The target is the group-specific protein from Exiguobacterium: MKLYIASRFDHTLTVRWLRDELRLRGHDLTYDWTMNDRAEDPEALRNIGLSEFEAVQQADAFVLVLPAGKSSHVELGVALATNRPIYLCMPDATYFTGPLASTFYHIGRTTPCFGTKEEWLTQIIADRSPEEQLTS

The starting antibody Fv, numbered sequentially along each chain: VH: EVKLVESGGGLVQPGGSLRLSCATSGFTLSSAIMAWVRQPPGKALEWLAFIINGSKDSTTDYSASVKGRFTISRDNSQSILYLQMNTLRAEDSATYYCARVSDFDEIYEYWGQGTLVTVSA VL: QVLMTQTPLSLPVSLGDQASISCRSSQSLEDSDGMTDLEWYLQKPGQSPKLLIYKASNRASGVPDRFSGSGSGTDFTLKISRVEAEDLGVYYCFQGWYPPQTFGGGTKLEIK

Here is the predicted structure of the unmutated complex.
């Protein structure tokens, strides 16, 4: 399975952890923005933007680690419009139904995953595994 | 209550090695993002390394000043974080702190009291 | 790497005074979403650092409301409305936006 994981820059360590754990299980990312240098010029921004826009559309699943920023929510919109399975990873339900929630968390093929990063990973793997899908 | 206790500091000659320990309690070490930060006498704090526990291999990151010389690791069964310091230099003399880093915001939320390392001929 | 410059280096005060500490970064700490990635830590004498303020203006749990943080871009301020004895120590600003993470040089808050 190939995934795209979106979040803010201050979740970089958590996103890298998810990447590494998914790779151990035979999965990979369509694009790893956590390895990018910070870009300021228009040409570098355009190249990164094109790569991310394409990578979301090519992903088998889209993962959003909340709270997240404006660019991550644009990517959520791309995933919704292309009917990708979406996993919303959150510490608790206040991000899903509280003042921080977006209406776009409640449409499309979205699945909320609450708790720790380990619990998010367990839920994503359970949902995408043929053997674990048979038990659910 | 979260508790972090560093140990293993002391005097060491240039080119020597030292292993620092950080005993942790009040949280599950295997679920935490951990860091080492140092403070030379009378100077600012300097980040050294991060570690996140993986199911097989840990995810790590190092500052350029210590990369290749220092290794962050841990023993989850004993709840101990380590910093292996090799090829020590005079500029490595500092108080060394372990810290727990938040999963969200990457903030140092808990710190130990520190252990002093002195590198002197 | 991002340089974090604090002023003043030493701030002598009387108890009950207002104190103001400045931090300047060599690059903007504001991301494309307008979120600011700047923290303030206090290191009391003989103690390890403790978080006071995160994301420029949010007080950490248990921090009194006499502490306030403000600023954006490259210029940031920590204010203490009425200094108490427990507030004495060295204040550090910190950025985690640009690797490597960097701390400011510190501002010592001390009694006149």
């Amino acid at each position: 399975m190939k995934l795209y994981i979106a979040s803010r820059f201050d979740h970089t360590l958590t996103v890298r952890w998810l990447r590494d754990e998914l790779r151990l299980r035979g999965h990979d990312l369509t694009y790893d923005w956590t390895m990018n240098d910070r870009a300021e010029d228009p040409e570098a921004l355009r190249n990164i933007g094109l790569s991310e826009f394409e990578a979301v559309q090519q992903a088998d699943a889209f993962v959003l680690v909340l709270p997240a920023g404006k660019s991550s929510h644009v990517e959520l919109g791309v995933a919704l419009a292309t009917n990708r399975p979406i996993y919303l990873c959150m510490p608790d339900a206040t991000y899903f139904t509280g003042p921080l929630a977006s209406t776009f968390y409640h449409i499309g093929r979205t699945t909320p995953c609450f708790g720790t990063k380990e619990e998010w990973l367990t839920q994503i793997i359970a949902d995408r595994s043929p053997e674990e899908q048979l038990t659910s | 209550e979260v508790k972090l206790v560093e140990s293993g500091g002391g005097l060491v000659q240039p080119g020597g090695s030292l292993r620092l320990s950080c005993a942790t309690s009040g949280f599950t070490l295997s679920s935490a993002i951990m860091a080492w930060v140092r403070q030379p006498p009378g100077k600012a704090l300097e980040w050294l390394a991060f570690i996140i526990n993986g199911s097989k291999d840990s995810t790590t990151d190092y500052s350029a000043s210590v990369k290749g010389r220092f290794t962050i690791s841990r023993d989850n069964s004993q709840s101990i974080l380590y910093l292996q310091m090799n090829t020590l230099r005079a500029e490595d003399s500092a108080t060394y702190y372990c810290a727990r880093v938040s999963d969200f915001d990457e903030i140092y939320e808990y710190w130990g009291q520190g252990t002093l390392v002195t590198v002197s001929a | 790497q991002v340089l974090m410059t604090q002023t003043p280096l030493s701030l002598p005060v009387s108890l009950g005074d207002q104190a103001s500490i400045s931090c300047r970064s060599s690059q903007s700490l504001e991301d494309s979403d307008g979120m600011t990635d700047l923290e303030w830590y206090l290191q009391k004498p003989g103690q390890s650092p403790k978080l006071l303020i995160y994301k420029a203006s949010n007080r950490a749990s248990g921090v009194p409301d006499r502490f306030s943080g403000s600023g954006s871009g490259t210029d940031f301020t920590l204010k203490i409305s009425r200094v108490e004895a427990e507030d004495l120590g060295v204040y550090y600003c910190f950025q985690g936006w640009y690797p490597p993470q960097t701390f400011g040089g510190g501002t010592k808050l001390e009694i006149k």

All structures and binding effects here are computed, not measured.

## Design 1: VH G54S

Problem: VH Gly54, in CDR-H2, only grazes the target's Trp17 and Glu21. How is G54S predicted to change the interaction?

Solution: It likely changes little. Serine packs against Glu21, and VH Ser31 gains contact with target Trp17, but these additions seem too minor to matter. Glycine stays.

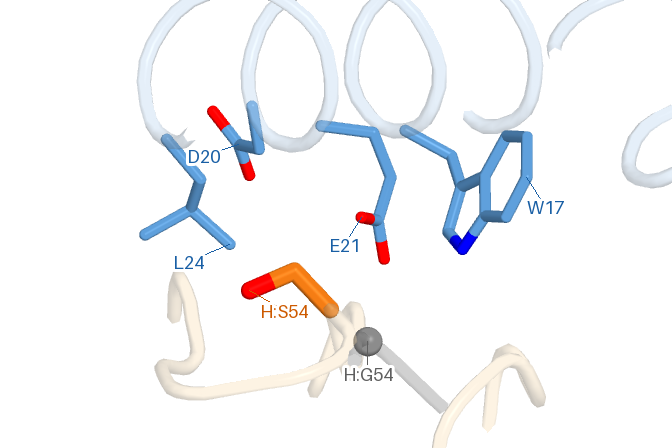
VH G54S near target Trp17 and Glu21, with the old side chain gray, the new one orange and target residues blue. Each close-up shows one of several predicted models, with close polar atoms joined by dashes; some don't hold up in repeat predictions, and the text doesn't count them.

## Design 2: VL M35I

Problem: VL Met35, in CDR-L1, brushes target Arg8. Is M35I good or bad for predicted binding?

Solution: Neither. Isoleucine rests against Arg8, but exchanging one hydrophobic side chain for another apparently adds little. The starting design remains the best so far.

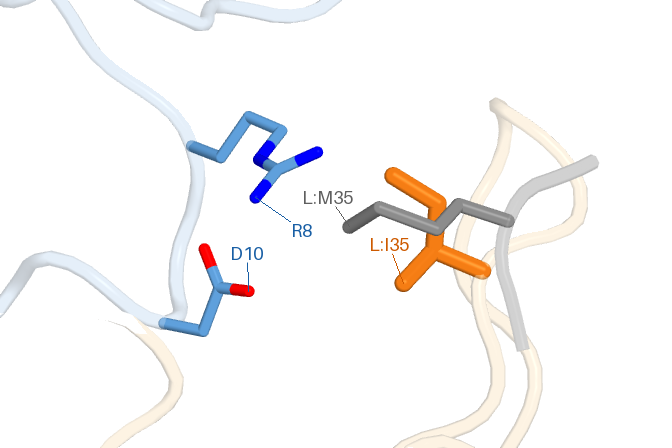
VL M35I beside target Arg8 and Asp10.

## Design 3: VH E106K

Problem: VH Glu106, in CDR-H3, packs against target Asp10 and Leu13 and hydrogen-bonds to the backbone of Thr12 and Leu13. Is predicted binding diminished by E106K?

Solution: Yes, greatly, and no reliable binding pose emerges. Thr12 and Leu13 begin a helix, where exposed backbone NH groups typically welcome a carboxylate. Lysine cannot accept their hydrogen bonds, which probably explains the loss. Glutamate stays.

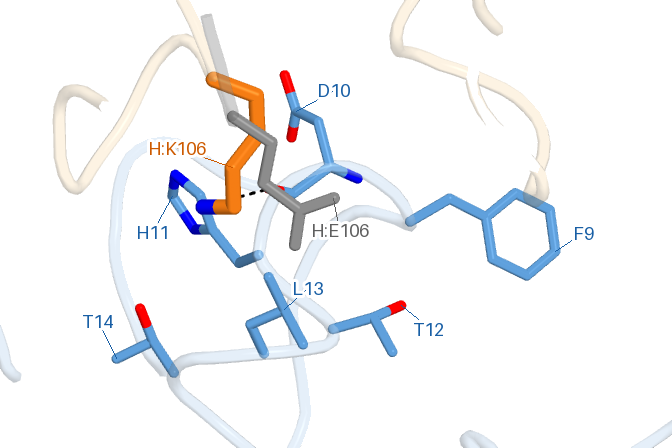
VH E106K beside the target stretch from Phe9 to Thr14.

## Design 4: VL M35I and W97F

Problem: VL Met35 lightly touches target Arg8, while VL Trp97, in CDR-L3, lies against Phe9. Is M35I with W97F expected to enhance or reduce affinity?

Solution: It is expected to enhance it, and both substitutions carry forward. Ile35 meets Arg8, while Phe97 keeps the Phe9 contact, packs against target Arg38 and hydrogen-bonds to it through its own backbone. VL Asp31 also reaches Phe9, though VH Lys56 leaves target Leu24. Since M35I alone was neutral, the smaller ring probably drives the gain, perhaps with help from Ile35.

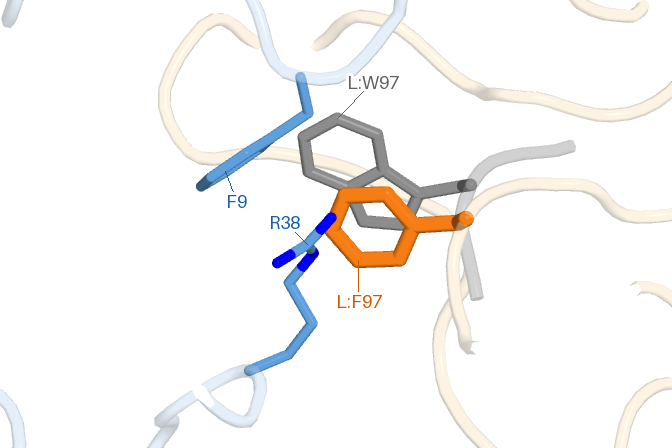
VL W97F with target Phe9 and Arg38.

## Design 5: VH S30R and F104V

Problem: VH Ser30, in CDR-H1, has no lasting target contact. VH Phe104, in CDR-H3, nestles against the target's His11, Pro67, Pro91 and Trp120. What, if anything, should S30R with F104V do to predicted binding strength?

Solution: Probably nothing, and neither is kept. Arg30 finds no steady partner, and Val104 retains only His11. VH Glu106 also loses its packing with target Thr12, and VL Asp31 with Phe9. The contacts do not explain why these losses cost so little.

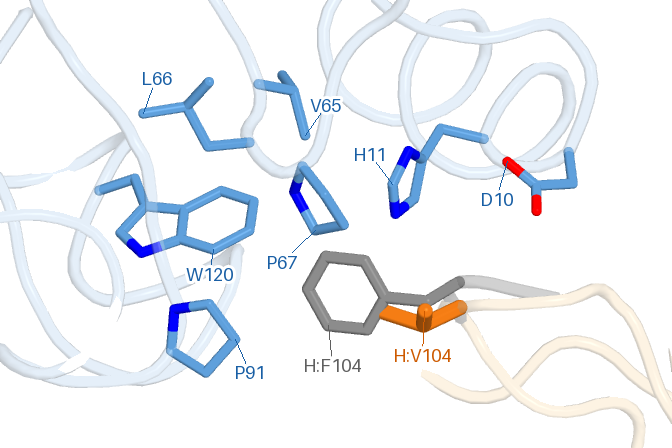
VH F104V among target residues including His11, Pro67, Pro91 and Trp120.

## Design 6: VH I52M and T59H

Problem: In CDR-H2, VH Ile52 sits against target Leu13, Arg16 and Trp17, and VH Thr59 hydrogen-bonds to Asp20. Would the I52M and T59H variant be preferred over the best design so far?

Solution: No; the reference is predicted to bind far better, and the variant cannot be placed with confidence. Methionine may fit the helix face poorly, or histidine may disrupt threonine's hydrogen bond. Their effects cannot be separated.

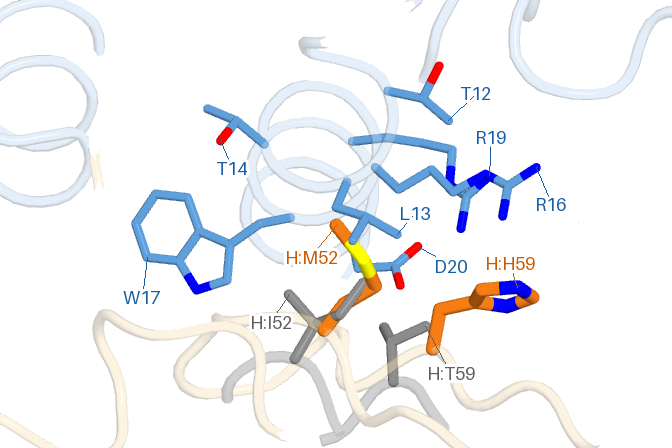
VH I52M and T59H, overlaid on the earlier design's pose, near target Leu13, Arg16, Trp17 and Asp20.

## Design 7: VH I33V and D103G

Problem: VH Ile33, in CDR-H1, touches target Leu13. VH Asp103, in CDR-H3, forms a salt bridge with Lys117 and a backbone hydrogen bond to Thr14. How would I33V with D103G change the modelled interaction?

Solution: The pair is predicted to weaken it sharply, leaving no dependable pose, and is dropped. Glycine cannot form the salt bridge and may loosen the loop, while valine offers Leu13 less surface. Either or both could be responsible.

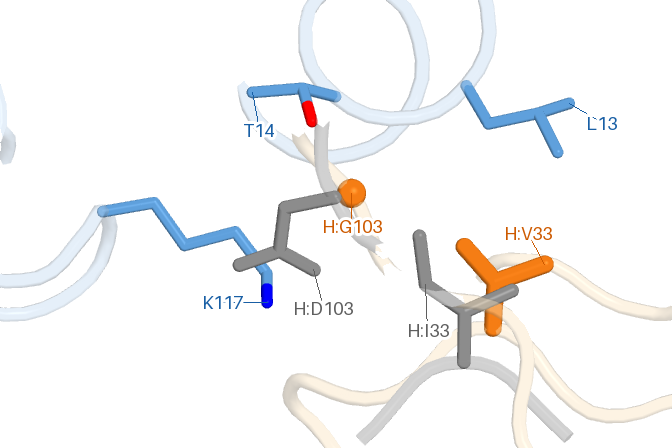
VH D103G and I33V with target Leu13, Thr14 and Lys117.

## Design 8: VH S55Y and VL K55Y

Problem: VH Ser55, in CDR-H2, hydrogen-bonds to target Glu21 through backbone and side chain. VL Lys55, in CDR-L2, forms a salt bridge with target Asp10. Are S55Y and K55Y together good or bad for predicted binding?

Solution: Bad, so neither is kept. VH Tyr55 trades the Glu21 bonds for packing with target Leu24. VL Tyr55 still touches Asp10 and hydrogen-bonds to it and Arg8, but lacks a charge. The new contacts apparently fail to repay the old, though either site could be at fault.

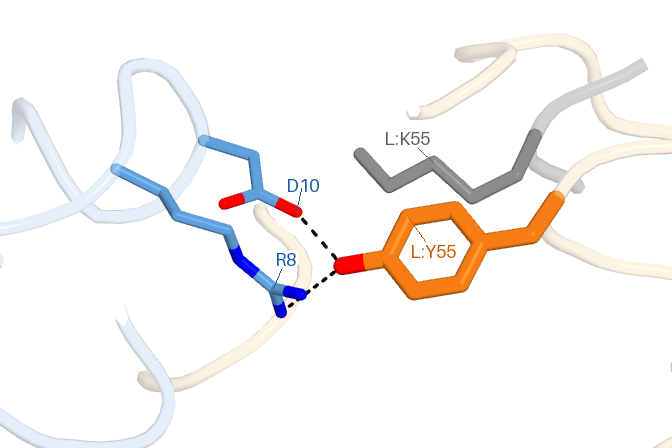
VL K55Y beside target Arg8 and Asp10.

## Design 9: VL P99E

Problem: VL Pro99, in CDR-L3, makes no consistent contact with the target. Does P99E diminish predicted binding?

Solution: No; it enhances it, giving a new best design so far. Glutamate forms a salt bridge with target Arg16. The gain likely comes from adding a complementary charge without surrendering an existing contact.

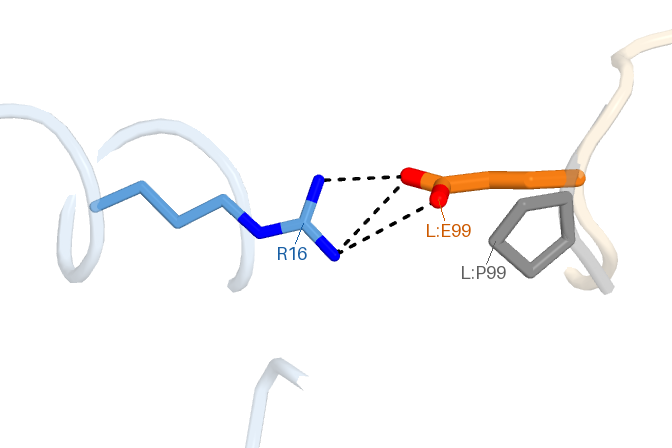
VL P99E with target Arg16.

## Design 10: VH E106N

Problem: VH Glu106 packs against target Asp10, Thr12 and Leu13, hydrogen-bonding to the backbone of the last two. Is E106N expected to be affinity-enhancing or affinity-reducing?

Solution: It is expected to be reducing, so glutamate stays. Asparagine still touches Leu13 but bonds to the Asp10 backbone instead. VH Ile33 gains target Trp17, while VH Phe104 gains a backbone hydrogen bond to His11 and loses Pro67. Shorter and neutral, asparagine seemingly cannot cap the helix as glutamate does, though it is less disruptive than lysine.

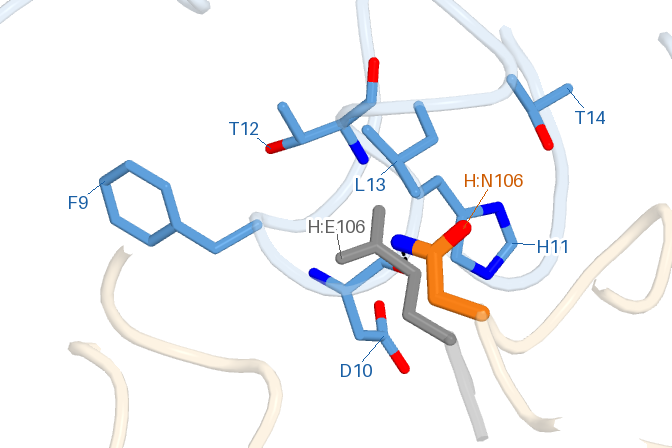
VH E106N near target Asp10, Thr12 and Leu13.

## Design 11: VL Q101Y

Problem: VL Gln101, in CDR-L3, has no regular partner on the target. What would you expect Q101Y to do to binding strength, if anything?

Solution: The prediction is essentially nothing, and glutamine stays. Tyrosine just skims target Leu13, probably too lightly to help. Elsewhere, VH Ser31 picks up target Trp17 and VH Glu106 picks up His11, while VH Phe104 loses Pro67.

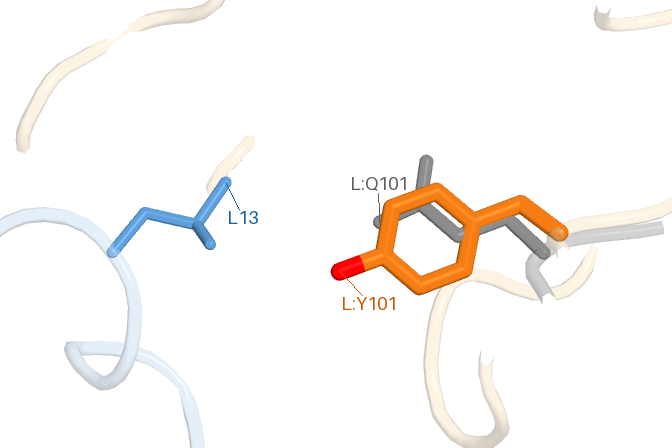
VL Q101Y near target Leu13.

## Design 12: VL S32E

Problem: VL Ser32, in CDR-L1, hydrogen-bonds through its backbone to target Lys70. Would S32E be preferred over the best design so far for engaging the target?

Solution: Yes, it is predicted to bind better and carries forward. Glutamate preserves that bond, packs against Lys70 and hydrogen-bonds to both the backbone and side chain of target Ser71. Its longer reach and carboxylate probably suit this polar, helical spot.

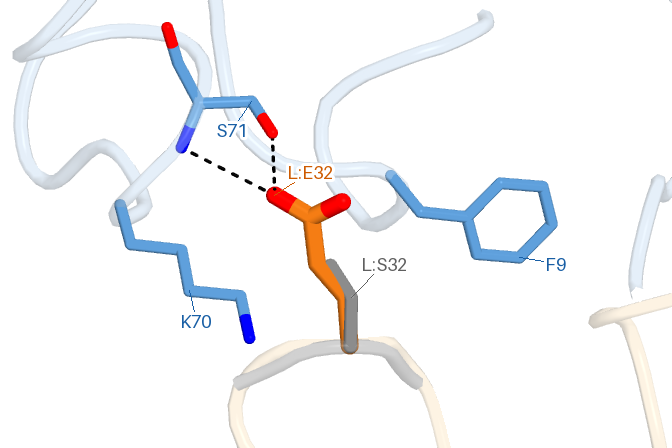
VL S32E with target Phe9, Lys70 and Ser71.

## Design 13: VH I52D and VL E32T

Problem: VH Ile52 now rests on target Arg16 and Trp17, and VL Glu32 engages Lys70 and Ser71. How are I52D and E32T together predicted to change the interaction?

Solution: They weaken it severely in the prediction, which yields no trustworthy pose, and both are dropped. Aspartate would put a charge against Trp17 and near target Asp20, while threonine may be too short to reach Ser71. Neither is tested alone.

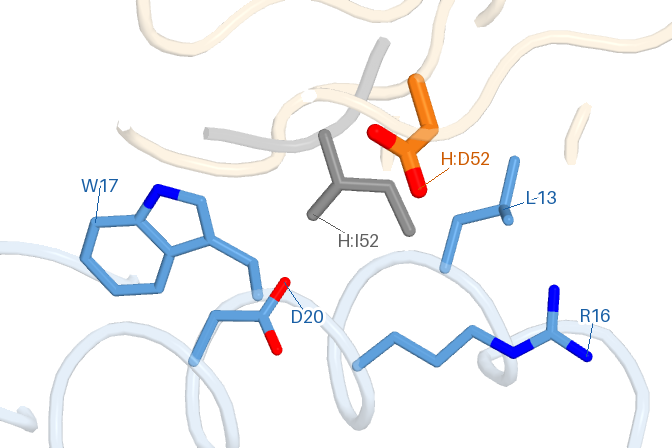
VH I52D near target Leu13, Arg16, Trp17 and Asp20.

## Design 14: VL D31W

Problem: VL Asp31, in CDR-L1, makes only faint contact with target Arg8 and Phe9. Is D31W good or bad for modelled binding?

Solution: Bad, so aspartate stays. Tryptophan packs against Phe9, VH Asp105 gains a salt bridge with Arg8 and a backbone hydrogen bond with target Asp10, and VL Asp33 gains packing with Lys70. These contacts do not explain the decline. The bulky ring may strain its loop.

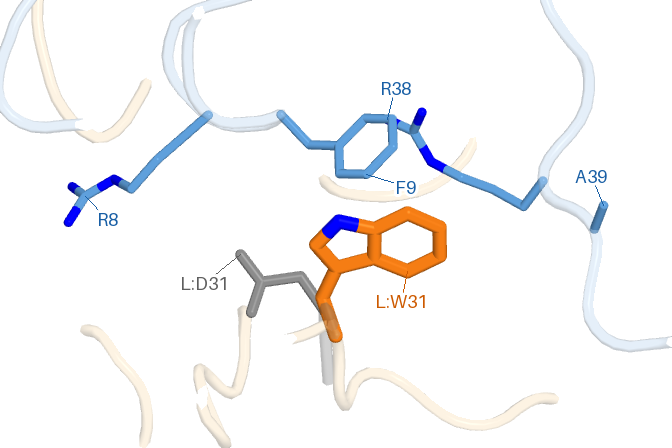
VL D31W near target Arg8, Phe9 and Arg38.

## Design 15: VH F104W

Problem: VH Phe104 contacts target His11, Pro67, Pro91 and Trp120. Is predicted binding diminished in the F104W variant?

Solution: No, it is about the same, and phenylalanine stays. Tryptophan keeps Pro91 and Trp120 but loses His11 and Pro67. Along with the valine in design 5, this suggests that the site tolerates hydrophobic side chains of different sizes.

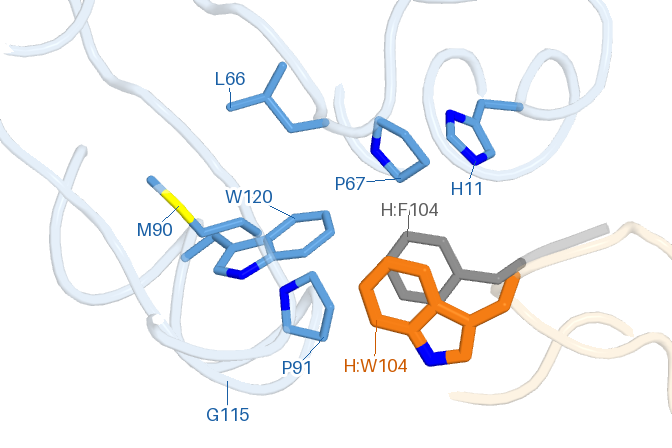
VH F104W among target His11, Pro67, Pro91 and Trp120.

## What the predictions favor

The best overall is design 12, carrying VL S32E, M35I, W97F and P99E. It is predicted to bind far better than the start, with a confidently modelled interface: VH: EVKLVESGGGLVQPGGSLRLSCATSGFTLSSAIMAWVRQPPGKALEWLAFIINGSKDSTTDYSASVKGRFTISRDNSQSILYLQMNTLRAEDSATYYCARVSDFDEIYEYWGQGTLVTVSA VL: QVLMTQTPLSLPVSLGDQASISCRSSQSLEDEDGITDLEWYLQKPGQSPKLLIYKASNRASGVPDRFSGSGSGTDFTLKISRVEAEDLGVYYCFQGFYEPQTFGGGTKLEIK

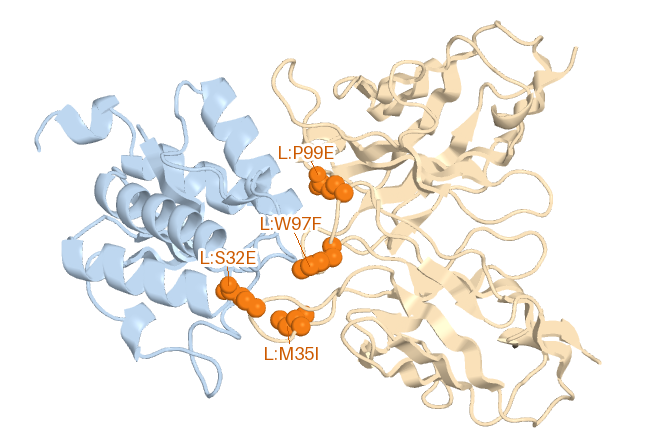
The final complex, with the target pale blue, the binder pale orange and side chains that differ from the start as orange spheres.

The predictions favor well-placed carboxylates: VH Glu106 at the backbone of target Thr12 and Leu13, VL Glu99 opposite Arg16, and VL Glu32 at Lys70 and Ser71. VH Asp103 and VL Lys55, paired with target Lys117 and Asp10, also look worth keeping, though each was changed only alongside another residue.

Hydrophobic side chains supply the packing. VH Ile33, Phe50 and Ile52 cover the helix face bearing target Leu13 and Trp17, and VL Phe97, tested together with Ile35, suits Phe9 and Arg38. VH position 104 appears more forgiving.

The predictions argue against lysine or asparagine at VH 106 and tryptophan at VL 31. They also urge caution with VH Ile52, since both paired designs that replace it fare far worse, and with trading established polar bonds for aromatic bulk.